# Nanobody variants against an integrase-like protein

The target was an integrase-like protein from Rhizobiaceae, possibly a single domain of it.

Target sequence: MYRKEMRVREYPWNESDKSAKCRVRRAGASYYLYVSDLPDIRSAAWFLRKGKRVIASGITSEMPTALAQVEHAFENWTSNAWRVHG

Starting nanobody, numbered sequentially rather than by an antibody scheme: EVQLVESGGGLVQPGGSLTLSCAASGFTVSGAIMAWYRQAPGKKRELVAGIFVAGNIQYMDSVKGRFTISRDNAKNSVYLQMNSLRAEDTAVYYCATQIVGIIGDDDSKATLLWGQGTLVTVSS

Folding the sequences together gives this model.
């Protein structure tokens, strides 16, 4: 009967008051997913980093959307890196 | 030093058009997220349009089909073409870019840098 509300996440998000971040290793590279809540401007910003290089970023209206967008950007980047034609 | 300078605001009648410009210095717009925000009197600043590093574009619902964001890499500038203007579009418009500071392997900070803003008034 333990922790029925325990959530299993695909990504190991480390969440704080105004941000969420995680590191994901895939195909020998480290990727960093970051989301920041910006409530004063009704926005949330995100970025995807490969090593020290920012490879995608975005701004949207709210945190849940930003989390979904950065995860999709990561999956798109890593999927497209090995495809010849899509 | 990173700077953003907006221009092109003014008074325009409903149904009219304006083009806003944002000249960037201290960084290259082609490799950056660039966005337009607006702030109406008594309201919080809100995202209007963004153009992102991969070139994908996002608009708020109420401006889709009327506003177009674009980038001119040769002039290091971003534009907002505003057509079919309405009274509700009256606001100060701000250009913004995301600055990402990398503190460590698993630690980074993102903030927004703002221009001074340019006033758009849509009125008879």
């Amino acid at each position: 009967m333990y922790r029925k509300e325990m959530r299993v996440r695909e990504y190991p998000w480390n969440e704080s008051d105004k941000s969420a971040k995680c590191r994901v290793r895939r195909a020998g590279a480290s990727y960093y997913l970051y989301v920041s809540d910006l409530p004063d401007i009704r926005s949330a910003a995100w970025f995807l980093r490969k090593g020290k290089r920012v490879i995608a970023s975005g701004i949207t209206s709210e945190m849940p959307t930003a989390l979904a967008q950065v995860e999709h950007a990561f999956e798109n980047w890593t999927s497209n890196a090995w495809r010849v034609h899509g | 030093e990173v700077q953003l300078v907006e221009s092109g605001g003014g008074l325009v009648q409903p149904g009219g058009s304006l083009t806003l410009s944002c000249a960037a210095s201290g960084f290259t717009v082609s490799g950056a997220i660039m966005a337009w925000y607006r702030q109406a009197p008594g309201k919080k600043r809100e995202l209007v349009a963004g153009i992102f590093v991969a070139g994908n574009i996002q608009y708020m619902d109420s401006v889709k089909g009327r506003f177009t964001i674009s980038r001119d890499n040769a002039k290091n500038s971003v534009y907002l073409q505003m057509n079919s203007l309405r009274a509700e579009d009256t606001a100060v418009y701000y250009c913004a870019t995301q600055i990402v500071g990398i503190i460590g392997d698993d630690d980074s900070k993102a903030t927004l840098l703002w221009g001074q803003g340019t006033l758009v008034t849509v009125s008879s």

All structures and binding outcomes below were computed, not measured.

## F52->Y

Binder F52, in CDR2, rested against target G58 and I59. With F52->Y, the predicted strength of binding grew greatly, and this variant became the baseline. Y52 touched target W46, G58 and Q69 and hydrogen-bonded to Q69 and the I59 backbone. The added hydroxyl probably supplied polar anchors while preserving the ring's packing.

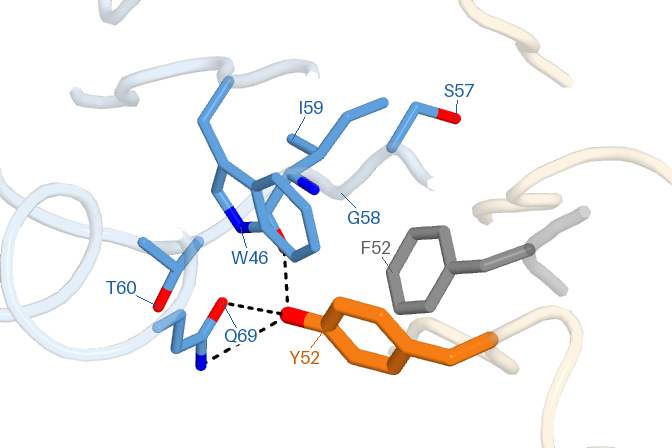
F52->Y beside target W46, G58, I59 and Q69, with the old side chain gray, the new one orange and target residues blue. Each close-up shows one of several predicted models, with close polar atoms joined by dashes; the text counts only contacts that most of the models share.

## V100->L

V100, in CDR3, contacted target F47 and V54. The mutant was expected to bind far less avidly than the baseline. No reliable pose emerged, so contacts could not explain the loss. The longer side chain may have fitted poorly among its neighbors in this version of the loop.

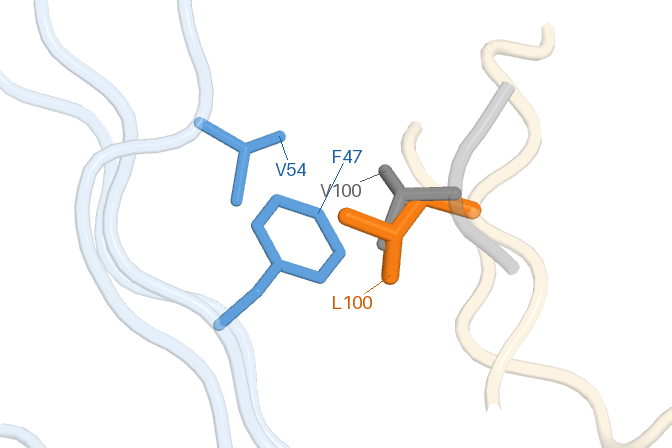
V100->L with target F47 and V54.

## I33->W

I33, in CDR1, lay against target S57, G58 and I59. The prediction placed I33->W behind the baseline. W33 kept only target G58 and I59, while binder L47 and Q58 lost contact with target T60. The bulky indole probably disturbed the fit along this strand.

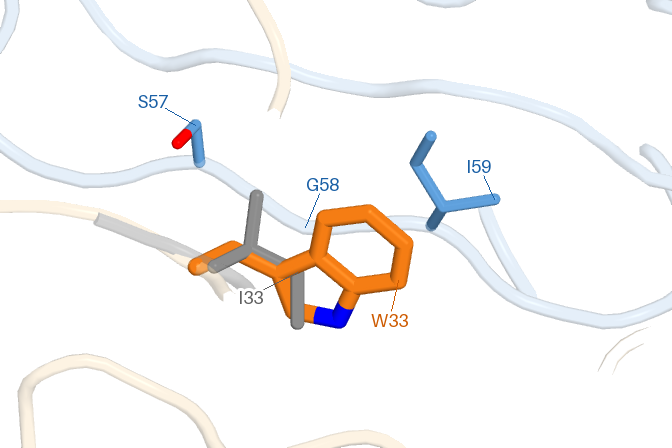
I33->W with target S57, G58 and I59.

## I33->P + D106->E + S108->V

I33 lay along target S57 to I59. In CDR3, D106 grazed target K21, R23, Y32 and R49, while S108 touched target F47 and hydrogen-bonded to R49. Carrying these swaps, the binder was predicted to be far weaker than the baseline.

P33 kept the same partners and E106 brushed only target K21. V108, lacking a hydroxyl, lost the bond to target R49, and binder Q98 lost one to the target G58 backbone. These missing bonds may have mattered, but no swap was isolated.

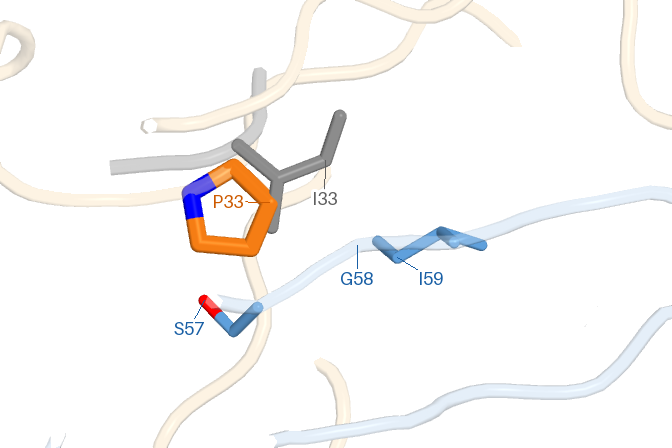
I33->P with target S57, G58 and I59.

## Y52->M

Y52 touched target W46, G58 and Q69 and bonded to I59 and Q69. For this variant, computed binding strength shrank sharply. M52 retained only target G58, suggesting that a flexible chain could not replace the ring and its hydroxyl.

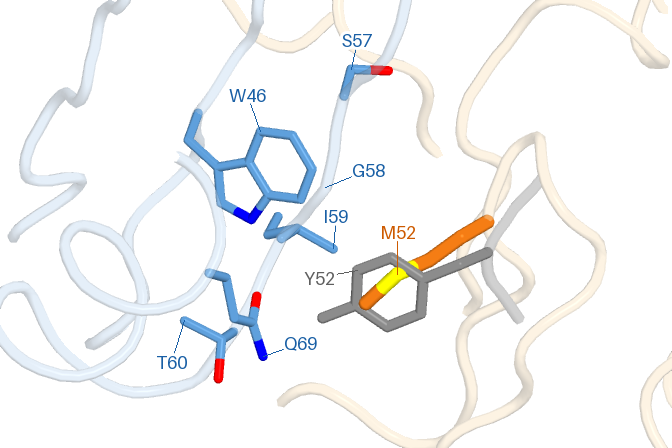
Y52->M with target W46, G58, I59 and Q69.

## G31->E + Y52->F + V100->L

G31, in CDR1, had no stable contact, Y52 bonded to target I59 and Q69, and V100 touched target F47 and V54. The mutant was expected to bind far less avidly than the baseline. Its pose was uncertain, leaving no contacts to interpret. However, it both removed the helpful hydroxyl and repeated a swap that had fared badly alone.

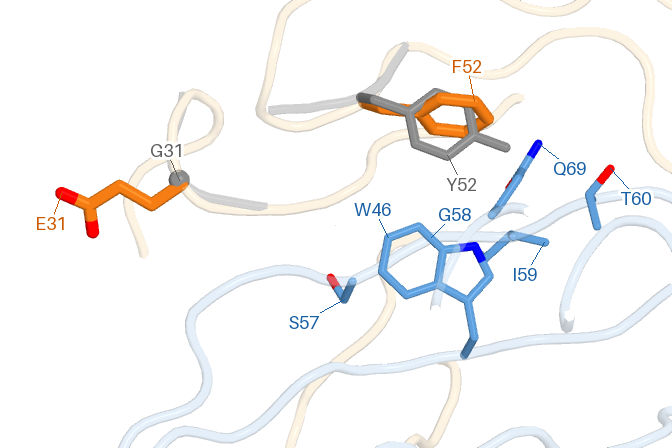
Y52->F and G31->E, laid onto the earlier design's pose, with target W46, G58, I59 and Q69.

## Y52->H + Q98->I + I102->E

Y52 bonded to target I59 and Q69. In CDR3, Q98 hydrogen-bonded to the target backbone at W46 and G58, and I102 leaned on target R49 and K52. This variant came out behind the baseline in the prediction.

The pose shifted. H52 lay along target S57 to I59, I98 met target L38, A45, F47 and I59, and E102 found no lasting partner despite the nearby positive charges. Framework Y37 also lost its bond to target S43. The new packing apparently did not offset the losses.

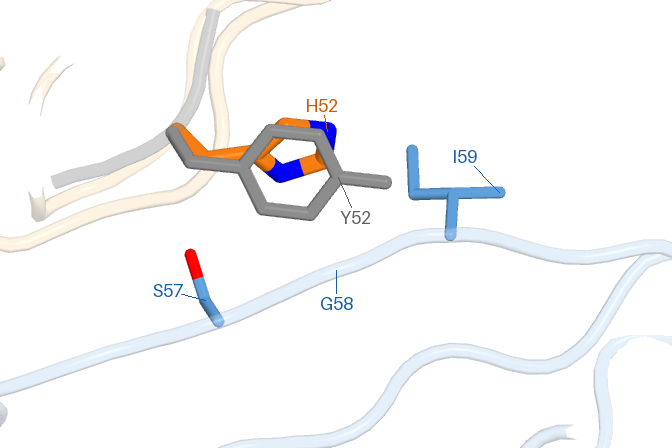
Y52->H with target S57, G58 and I59, the old binder laid onto the new pose.

## Q98->M + V100->L

Q98 bonded to the backbone of target W46 and G58, and V100 touched target F47 and V54. Carrying both swaps, the binder was predicted to be stronger, and it became the baseline.

M98 settled against target L38 and F47, while L100 reached target Y34 and R49 as well as F47 and V54. Binder Y52 lost its hydrogen bonds but gained packing against target S57 and I59. Broader nonpolar coverage of the target's strands probably drove the gain. Since V100->L had fared badly alone, leucine appeared to depend on the swap at 98.

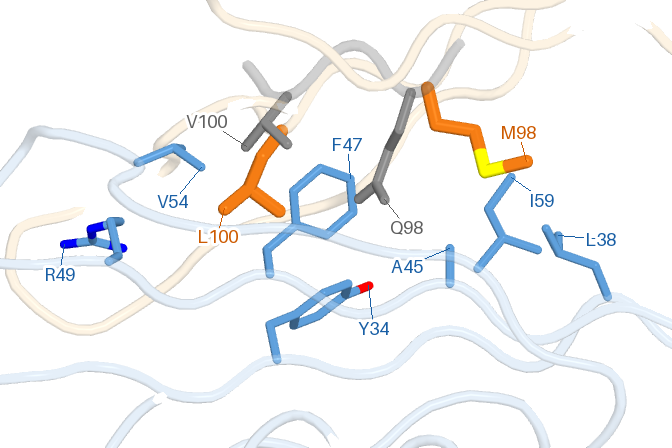
Q98->M + V100->L with target Y34, L38, F47, R49 and V54.

## I33->V + V53->F + D106->R

I33 now touched target F47, S57 and I59, and D106 touched target Y32. V53, in CDR2, ran along target V54 to S57, bonding to S57 through its backbone. For this variant, predicted binding strength fell steeply.

V33 traded target F47 for G58, F53 kept only target I55 and A56, and R106 stayed on target Y32. The large ring at 53 may have disrupted the close fit to the strand, although the other swaps could have contributed.

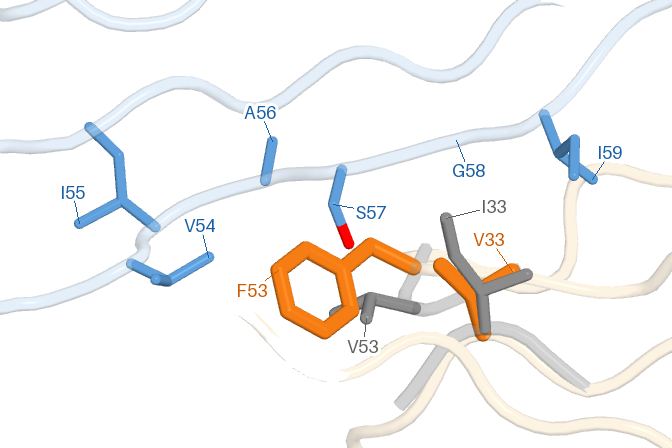
V53->F and I33->V with target V54 to I59, the old binder laid onto the new pose.

## Y52->L + V53->T + K109->E

Y52 and V53 together covered target V54 to I59, while K109, in CDR3, grazed target Y34. The mutant was expected to bind far less avidly than the baseline. L52 touched only target G58, T53 bonded to target S57 without valine's packing, and E109 remained peripheral. Thinner CDR2 packing was the likeliest cause.

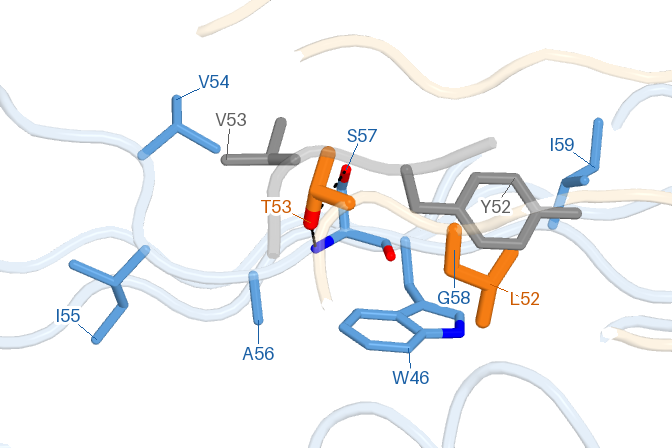
V53->T and Y52->L with target W46 and V54 to I59.

## Y52->F + M98->I + L112->F

Y52 lay along target S57 to I59, M98 touched target L38 and F47, and L112, in CDR3, brushed target L38 and I41. The prediction put this variant behind the baseline. F52 kept the same partners, I98 added target A45 and I59, and F112 pressed more fully on target L38 and I41. These contacts did not explain the decline.

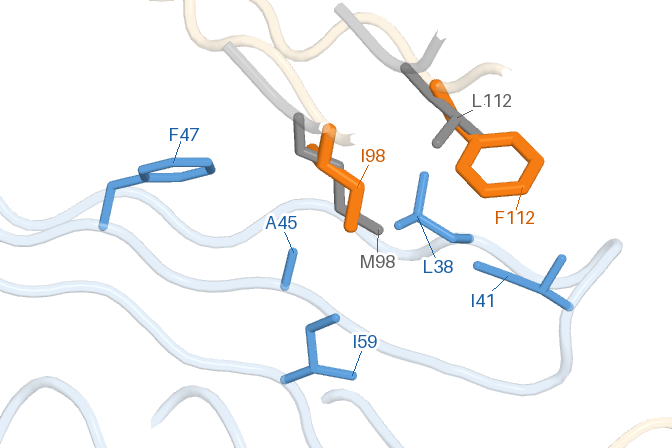
M98->I and L112->F with target L38, I41, A45, F47 and I59.

## Y52->T

Y52 covered target S57, G58 and I59. Carrying threonine, the binder was modelled as weaker than the baseline. T52 reached only target S57, and binder V53 lost target I55 and A56. The short side chain probably left the strand poorly covered, which new CDR3 bonds to target R23 and R49 did not make up for.

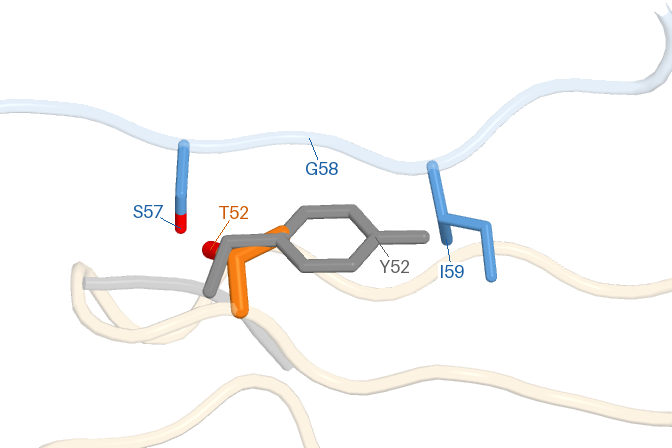
Y52->T with target S57, G58 and I59.

## Y52->F + A54->G + N56->A

Within CDR2, Y52 covered target S57 to I59, A54 grazed target I55, and N56 grazed target S57. For this variant, predicted binding strength grew, and it became the baseline.

F52 kept the ring's contacts, G54 remained marginal, A56 had no stable contact, and binder S108 gained target Y34. The hydroxyl at 52 was probably dispensable once its bonds had gone. The smaller residues may have eased the loop's turn, but the contacts offered little explanation and no swap could be credited alone.

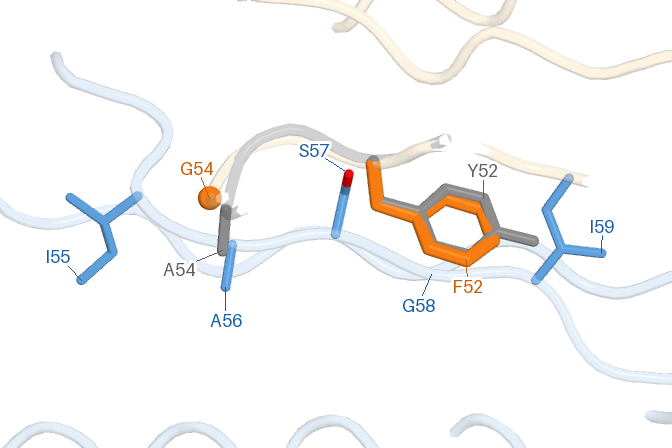
Y52->F and A54->G with target I55 to I59.

## D106->L

D106 rested on target Y32. The mutant was expected to bind about as well as the baseline and was not carried forward. L106 added target C22 and R23, but binder D107 lost its salt bridge to target K21, so the changes may have cancelled out.

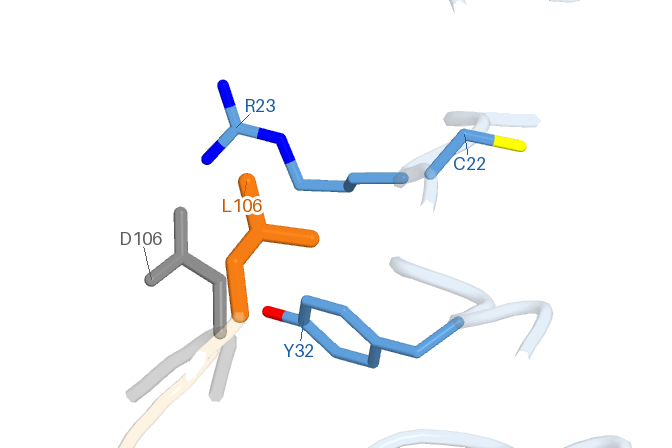
D106->L with target C22, R23 and Y32.

## M98->Q + I102->L + S108->A

M98 touched target L38 and I59, I102 touched target R49 and K52, and S108 met target Y34 and bonded to R49. The variant came out far behind the baseline in the prediction. It had no dependable pose, and the swaps could not be separated. It did recreate the pairing of Q98 with L100, shared by both earlier variants with uncertain poses.

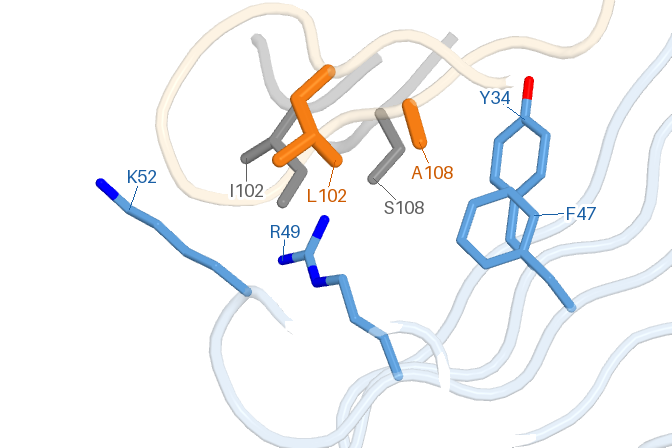
S108->A and I102->L with target Y34, F47, R49 and K52.

## K109->S + T111->I + L112->F

In CDR3, K109 skimmed target Y34, T111 had no regular partner, and L112 brushed target L38 and I41. Carrying these swaps, the binder was predicted to be weaker than the baseline. S109 and I111 made no lasting contact, while F112 sat against target L38 and I41. Binder S108 lost target Y34 and its bond to R49, suggesting an indirect cost through loop shape.

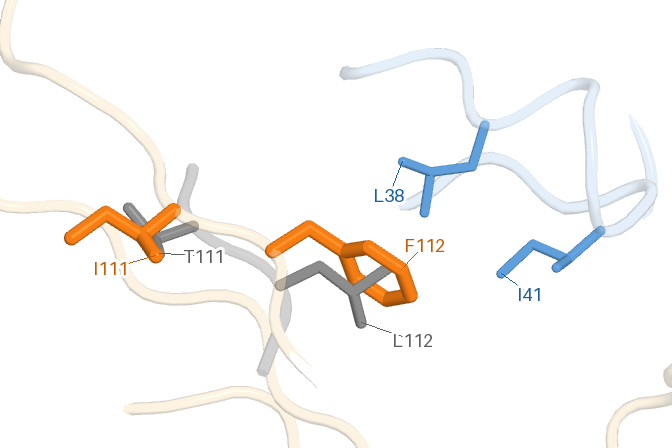
L112->F and T111->I with target L38 and I41.

## S108->Y

S108 touched target Y34 and hydrogen-bonded to R49. With tyrosine, computed binding strength persisted at about the same level, and the baseline was retained. Y108 lay against target K21, Y34 and R49 and made a backbone hydrogen bond to K21. These gains were probably offset by losing the bond to target R49 and the salt bridge from binder D107 to target K21.

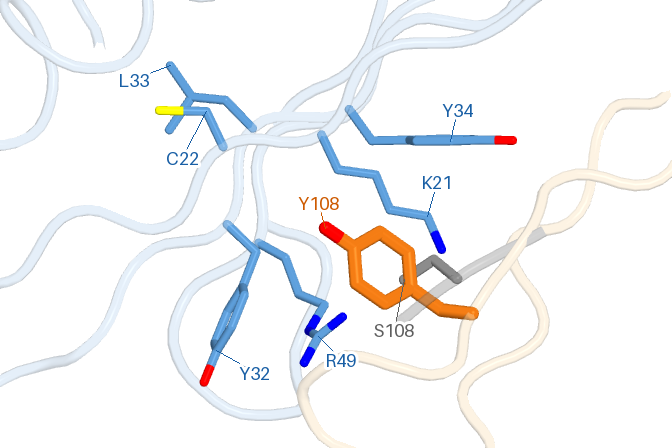
S108->Y with target K21, Y32, Y34 and R49.

## Final design and target preferences

The best design carried A54->G + N56->A + Q98->M + V100->L, with position 52 returned to phenylalanine. It was predicted to bind far better than the start, and its interface was modelled with confidence.

Final sequence: EVQLVESGGGLVQPGGSLTLSCAASGFTVSGAIMAWYRQAPGKKRELVAGIFVGGAIQYMDSVKGRFTISRDNAKNSVYLQMNSLRAEDTAVYYCATMILGIIGDDDSKATLLWGQGTLVTVSS

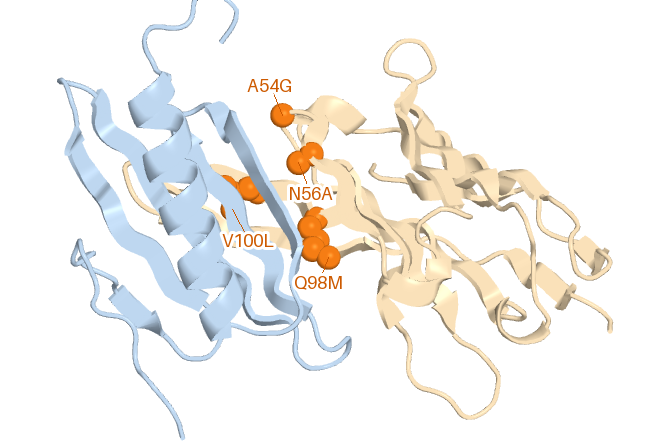
The final complex, with the target pale blue, the binder pale orange and side chains that differ from the start as orange spheres.

The predictions favored close nonpolar packing across the target's strands. Along target V54 to I59, this meant phenylalanine or tyrosine at binder position 52, supported by the moderately sized I33 and V53. Over target Y34, L38 and F47, they favored binder M98 and L100 as a pair. Around this core, the best design kept I102 against target R49 and K52, and framework Y37 and W114 against target I41. Its polar links included binder Y37 to target S43, D107 to target K21, and S108 to target R49, although tyrosine was tolerated at 108, as was leucine at 106.

The predictions disfavored tryptophan at 33, methionine or threonine at 52, and L100 alongside Q98. Replacements of V53, isoleucine at 98 and phenylalanine at 112 appeared only in losing combinations, so the case against each was less certain. Added contacts alone did not reliably improve predicted binding.